Substitutions in a minibinder against the Clostridium major tail protein

The target was the major tail protein from Clostridium: MSDIDTTGLQTTGFNEKTMEHLVLDAGAIYKNFGLPSQTVVGATSGGNEFDAKAKTRQIKVDGVKAANAKGMEVIDSITTTLKCNFIEITKEILAAALIANIDSASDSNYDIITGKTIIADSDYIQNLAWVGTLSGSSKPVIIVIYNALCLDGLQIKPQDSKDNTLDVTFTAHADPSKPQELPYKIYYPKLTEDDGFIVSSAAVSGGKIVLTMNDDVAETVPKDGFVATISGSGDVITAAARGTSNTKTIELTLTTAIASGQTVALSYTKPTDDSKQVQSASGIVLDTFATINVPNV

The starting design was an 80-residue minibinder: MSEKARRILEKWRPKVREMVKEALKRGMDFDEALEEHFKLTYVFRNELRKEGFSKEEREALSQILMFAFFPIFAEEARKQ

Predicted complex (target, then binder):
């Protein structure tokens, strides 16, 4: 029913060292990512690497005495690779690393992997993607290389076990019909902070606790989750309302108006009853927050 | 993973498939369908919020649903 594929859900984010060299945490490698023929090739350990290194030359400009004149670098080539530290050996990884055929038909007990001496167009992996998690983001980081081939071969040590990594480096190749397109793409999540609906600041104003939220407040504000402490003693919040002059505010009325010099603290526990939950105007629910000090003069 | 989390993921996996089918019917490519998935996960995260999941739990569950999208898209695209 719901066999959710958790392959590649490892820890941690993406470690960036340079624009041209990225050290990648554990993730999953997909063959033909985003295509009907997509498959999971394998899970990786940490230390995967993406490189997109330009080789440049400097055009010499008469009369410029500095070693490098701005605007005179030209790119001779860009080499793009994805190094994958696979944590298990599969027939798909072996075939990719060896540029080999898998014969599943000749033997009822074995898939037979046979190397090739001639690289055909079909040996290029249309694309190869590393998909990893980014801490603090619900969206993955995705690095895709195109027309990928393992040019560096494969070494399998006899003592390596299922706990050892298998390092395979794939080189991306430009499509000759699209010579201006670089053979990689990186999907990096936008900083769409899913902060939810939160308190941005709080203050005592007009004897009330006034919360300034990060977004517009729903027209109706339930009071039920709020707990106030005035000068160390609990007090009753008798009403909660959206501010009439600022729809991003919540005004909390207490039994006794807060006086100058009193210490004020506030906490919120999200009620289990949906109708008693504080919400933004767009329906985002306020999460429980621990006691905060509410500034009061 | 808690039973509550499993139950919610089981509820939402068909919603991902339904969204992918509609996206493909409209002629969307993978990048466009992925954007539709992100819109779907916005709603998913709010349901998780209402169900009392922590920020860390909501993040992890959203990632799991994302990894379900990839094979679902490939499966439905093969049917085209």

Every structure and effect described here came from a computed prediction, not a measurement.

Valine in place of the binder's Arg78 weakened predicted binding. The arginine, on helix 3, had rested against target Pro36 and hydrogen-bonded to its backbone. The variant could not be placed reliably on the target, but a short valine side chain cannot donate that bond, which may explain the loss.

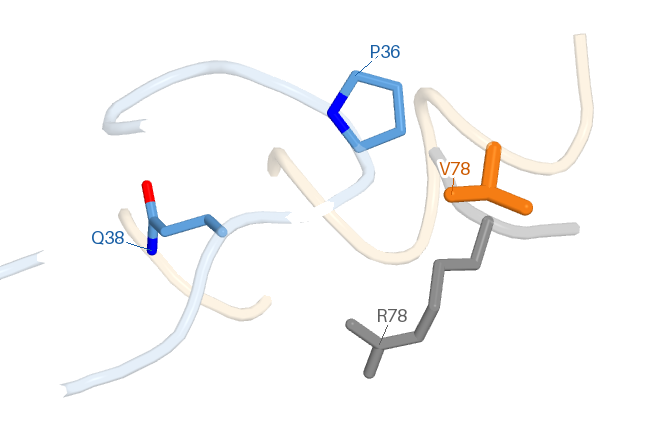
Valine in place of Arg78 near target Pro36 and Gln38, with the old side chain gray, the new one orange and target residues blue. Dashes in these pictures mark polar contacts in a single prediction; only those that persist from model to model count as bonds in the text.

A variant with alanine in place of Arg13 and arginine in place of Phe73 was predicted to bind more weakly. Arg13, on helix 1, had only grazed target Asp3 and Ile4, as Phe73, on helix 3, had grazed target Gly34. No dependable complex emerged, and the effects of the two substitutions could not be separated.

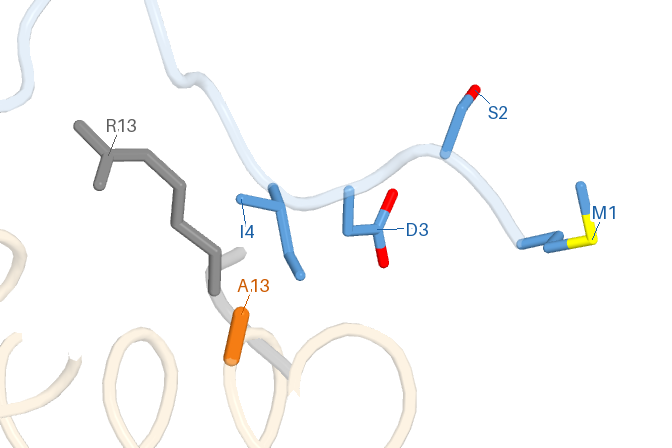
Alanine in place of Arg13, with target Met1, Ser2, Asp3 and Ile4.

Lysine in place of Arg45, on helix 2, was computed to be unfavorable. Arg45 had lain against target Ser138 and hydrogen-bonded to it, whereas the lysine's contacts were uncertain. Since the positive charge was preserved, arginine's broad, flat hydrogen-bonding group probably mattered.

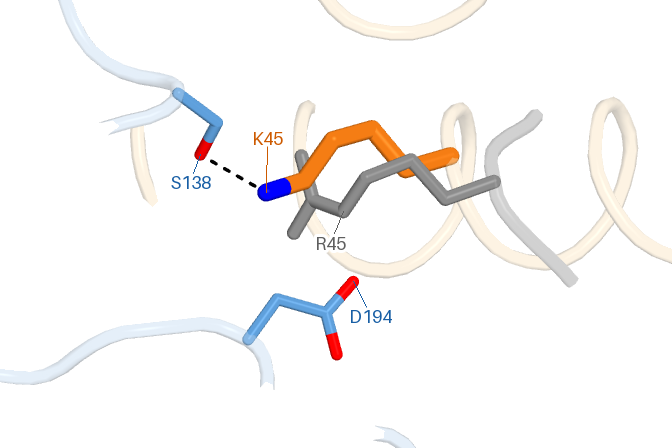
Lysine in place of Arg45, with target Ser138 and Asp194.

With methionines in place of both Phe67 and Ala74, on helix 3, predicted binding was weaker. Phe67 had sat among target Leu9, Tyr30 and Val131, and Ala74 against target Gln38. Either removing a ring from a hydrophobic patch or crowding the alanine's site could have been responsible, and the modelled complex was too uncertain to tell.

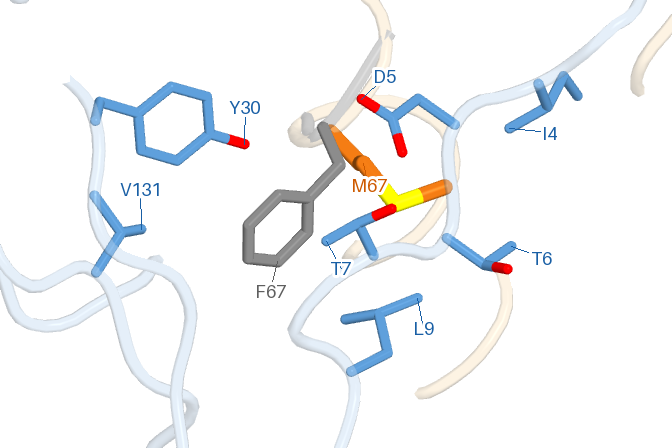
Methionine in place of Phe67, overlaid on the earlier design's pose, with target Ile4, Asp5, Thr6, Thr7, Leu9, Tyr30 and Val131.

Serine in place of Phe73 was predicted to weaken binding. The variant had no well-defined position on the target. The ring's faint contact with target Gly34 hardly explained the result.

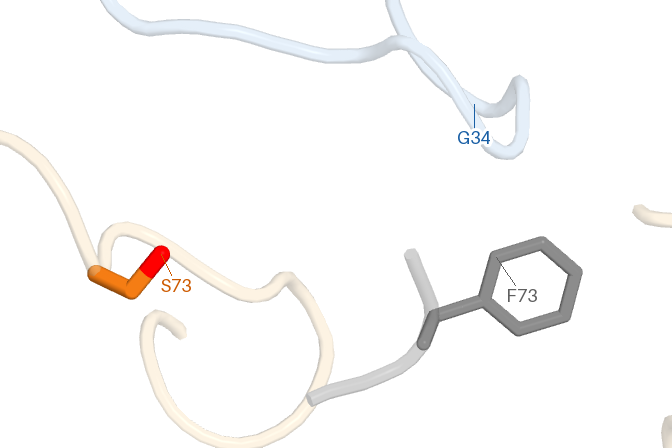
Serine in place of Phe73, overlaid on the earlier design's pose, with target Gly34.

Leucine in place of Ala74 was computed to be unfavorable, so the starting sequence remained the working design. Alanine's methyl group had fitted against target Gln38. The leucine variant could not be positioned with confidence, but a plausible reading was that the site lacked room for a larger side chain.

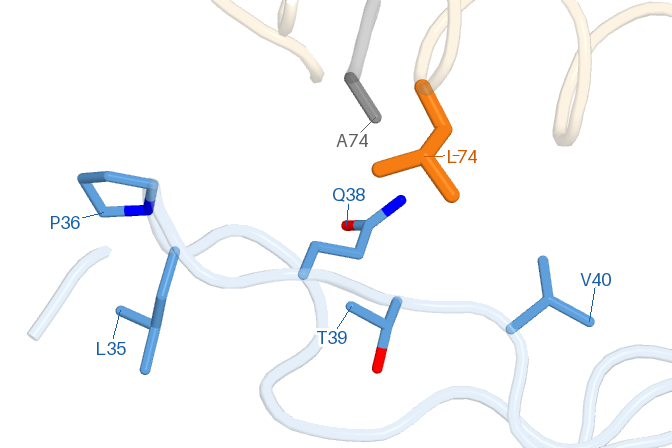
Leucine in place of Ala74, with target Leu35, Pro36, Gln38, Thr39 and Val40.

Arginine in place of Tyr42, on helix 2, made predicted binding stronger. Tyrosine had leaned on target Ile284, while arginine formed a salt bridge with target Asp215 and hydrogen bonds to the backbone of target Asp194 and Gly196. The binder shifted, bringing its Val43 onto target Ile284 and pairing its Arg49 and Arg58 with target Asp287 and Asp195, respectively. A long, positive side chain apparently suited these acidic loops, and Arg42 entered the working design.

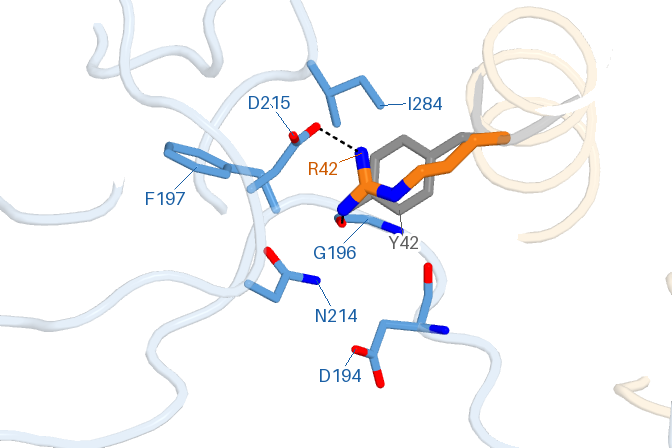
Arginine in place of Tyr42, the old binder overlaid on the new pose, with target Asp194, Gly196, Phe197, Asn214, Asp215 and Ile284.

With isoleucine in place of Ala74, the binder was predicted to bind far more weakly than the new working design. No trustworthy arrangement showed what became of the contact with target Gln38. Methionine, leucine and isoleucine had each appeared here in unfavorable variants, the latter two alone, suggesting a limit on size.

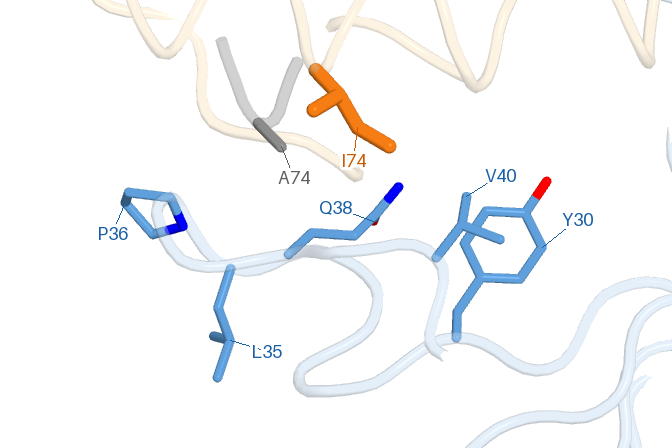
Isoleucine in place of Ala74, with target Tyr30, Leu35, Pro36, Gln38 and Val40.

Leucine in place of Ala77, near the end of helix 3, was computed to be favorable and was carried forward. Alanine had reached only target Pro36, while leucine covered target Leu35 as well. Elsewhere, binder Asp31 gained a salt bridge to target Lys185 and settled against target Tyr187, and binder Phe70 met target Ile142. One helical turn beyond Ala74, there seemed to be both space and nonpolar surface for a larger residue.

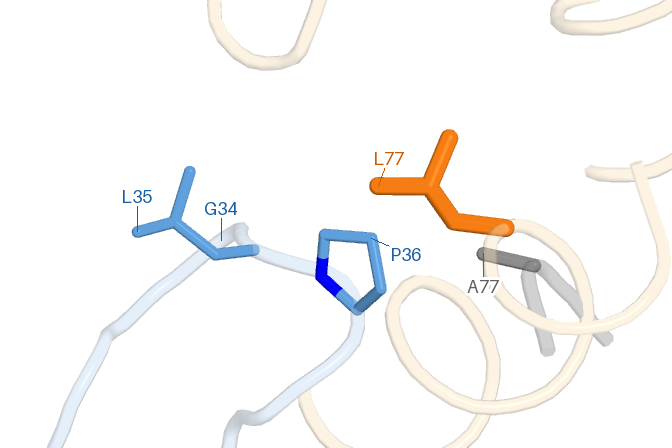
Leucine in place of Ala77, with target Gly34, Leu35 and Pro36.

Phenylalanine in place of Ala60, on helix 3, left predicted binding about the same and was not kept. Alanine had just brushed target Leu9, and the ring found no consistent partner, so the added hydrophobic surface apparently went unused.

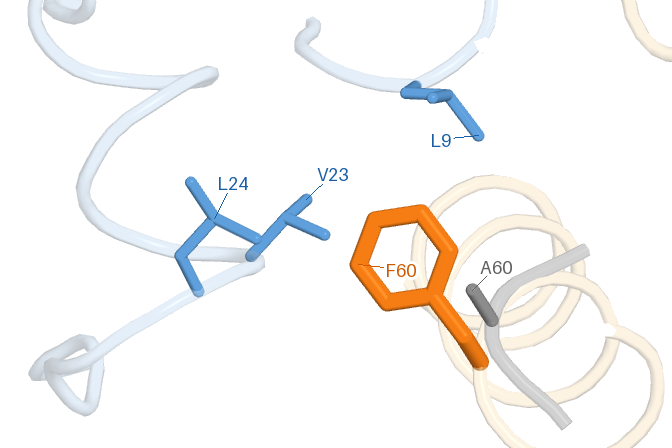
Phenylalanine in place of Ala60, with target Leu9, Val23 and Leu24.

Lysine in place of Asn46, on helix 2, made predicted binding much weaker. Asparagine had rested on target Ile284, whereas lysine lay against target Gly283 in a shifted complex. Binder Phe67 picked up target Thr133, but binder Arg42 lost its backbone bonds to target Asp194 and Gly196, and binder Asp31 no longer pressed against target Tyr187. The longer side chain may have displaced the helix, outweighing any benefit of positive charge near the acidic loops.

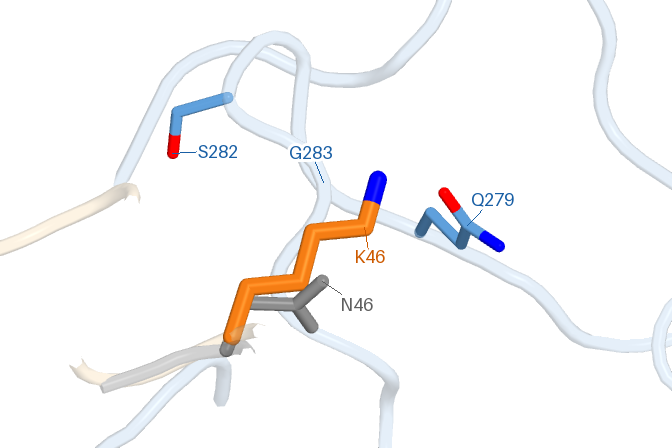
Lysine in place of Asn46, the old binder overlaid on the new pose, with target Gln279, Ser282 and Gly283.

Aspartate in place of Phe73 was computed to be strongly unfavorable. In the working design the ring lay against target Gly34, but aspartate scarcely reached target Val40. The binder moved, its Leu24, Phe30 and Ala33 meeting target Gly34, Val144 and Phe33, respectively. In exchange, its Phe30 left target Gly34, its Phe70 left target Phe33, and its Arg45 lost the hydrogen bond to target Ser138. Together with the serine result, this suggested that the ring helped seat the binder in a way polar residues could not.

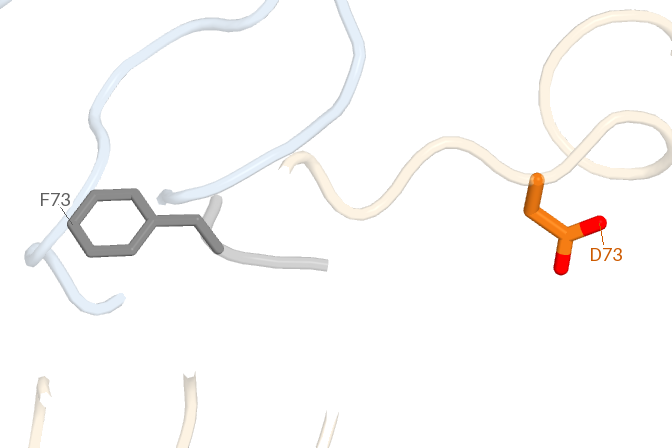
Aspartate in place of Phe73, with the old binder overlaid on the new pose.

A variant combining asparagine in place of Met66 with isoleucine in place of Ala68, both on helix 3, was predicted to bind more tightly. Position 66 traded contact with target Pro140 for a hydrogen bond to the backbone of target Ser138. Position 68 went from skimming target Asp3 to nonpolar packing against target Ile4. Binder Gln63 also gained contact with target Lys139, including a backbone hydrogen bond. Against this, binder Arg42 packed less closely with target Asp215, binder Arg58 lost its salt bridge to target Asp195, and binder Glu59 lost its backbone bond to target Gly136. Either substitution could have driven the gain, and both joined the working design.

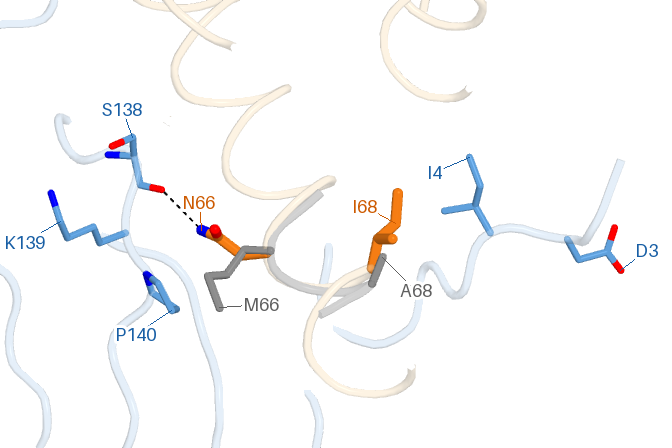
Asparagine in place of Met66 and isoleucine in place of Ala68, with target Asp3, Ile4, Ser138, Lys139 and Pro140.

Methionine in place of Gln63, together with asparagine in place of Arg78, was computed to be roughly neutral, and neither was adopted. Methionine gave up the backbone bonds to target Ser137 and Lys139 but extended its packing to target Leu9 and Pro140. Asparagine still touched target Pro36 without the hydrogen bond, and binder Ser62 came away from target Ser138. New nonpolar contact may have offset the lost bonds.

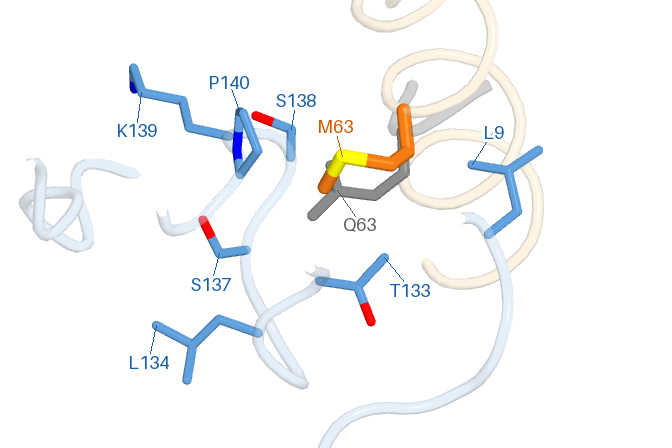
Methionine in place of Gln63, with target Leu9, Thr133, Leu134, Ser137, Ser138, Lys139 and Pro140.

With asparagine in place of Arg13, predicted binding was essentially unchanged, and the working design stood. Arginine had been at the fringe of target Asp3 and Ile4, and asparagine held no lasting contact. Binder Arg42 gained a backbone bond to target Asp195 and binder Asn66 reached target Pro140, without net benefit. Position 13 therefore appeared peripheral.

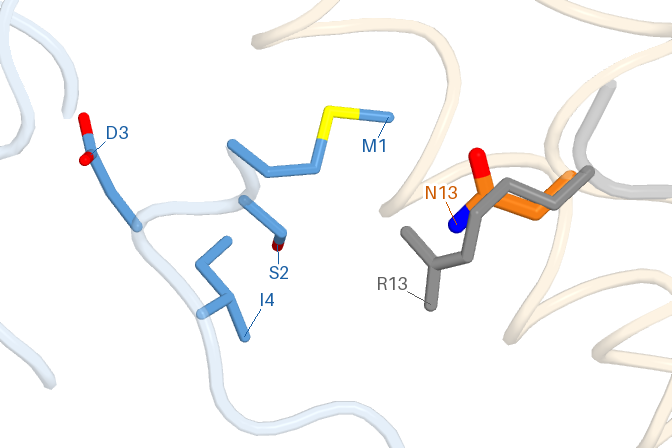
Asparagine in place of Arg13, with target Met1, Ser2, Asp3 and Ile4.

The best design carried Arg42, Asn66, Ile68 and Leu77, had a confidently modelled interface, and was predicted to bind far more tightly than the start: MSEKARRILEKWRPKVREMVKEALKRGMDFDEALEEHFKLTRVFRNELRKEGFSKEEREALSQILNFIFFPIFAEELRKQ

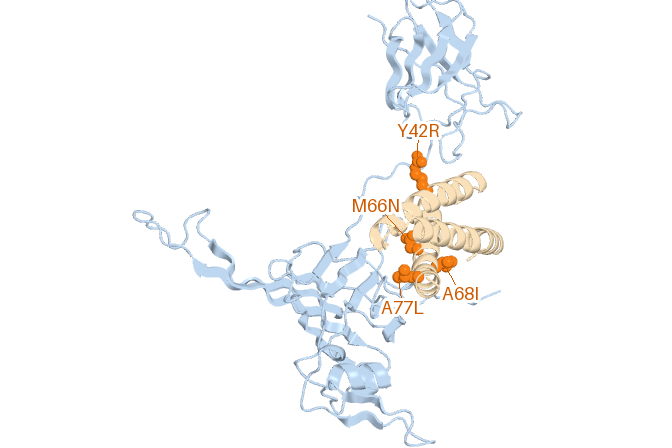
The final complex, with the target pale blue, the binder pale orange and side chains that differ from the start as orange spheres.

On binder helix 2, the predictions favored arginine at 42 and 45, facing the target's loops around Asp195, Asp215 and Ser138. Binder Val43 and Asn46 lay on target Ile284, and salt bridges joined binder Asp31 and Arg49 to target Lys185 and Asp287, though positions 31, 43 and 49 were never varied.

On helix 3, they favored phenylalanine at 73 and leucine at 77 over the target loop from Gly34 to Pro36, with a small alanine at 74. Binder Phe67 and Phe70 covered the hydrophobic surface around target Val131, although neither was tested alone. Polar Asn66 and nonpolar Ile68 were favored as a pair, and Arg78 was preferred to valine. The predictions argued most strongly against bulk at 74, aspartate at 73 and lysine at 46, so added size or charge appeared useful only where it found a partner without unseating the rest of the interface.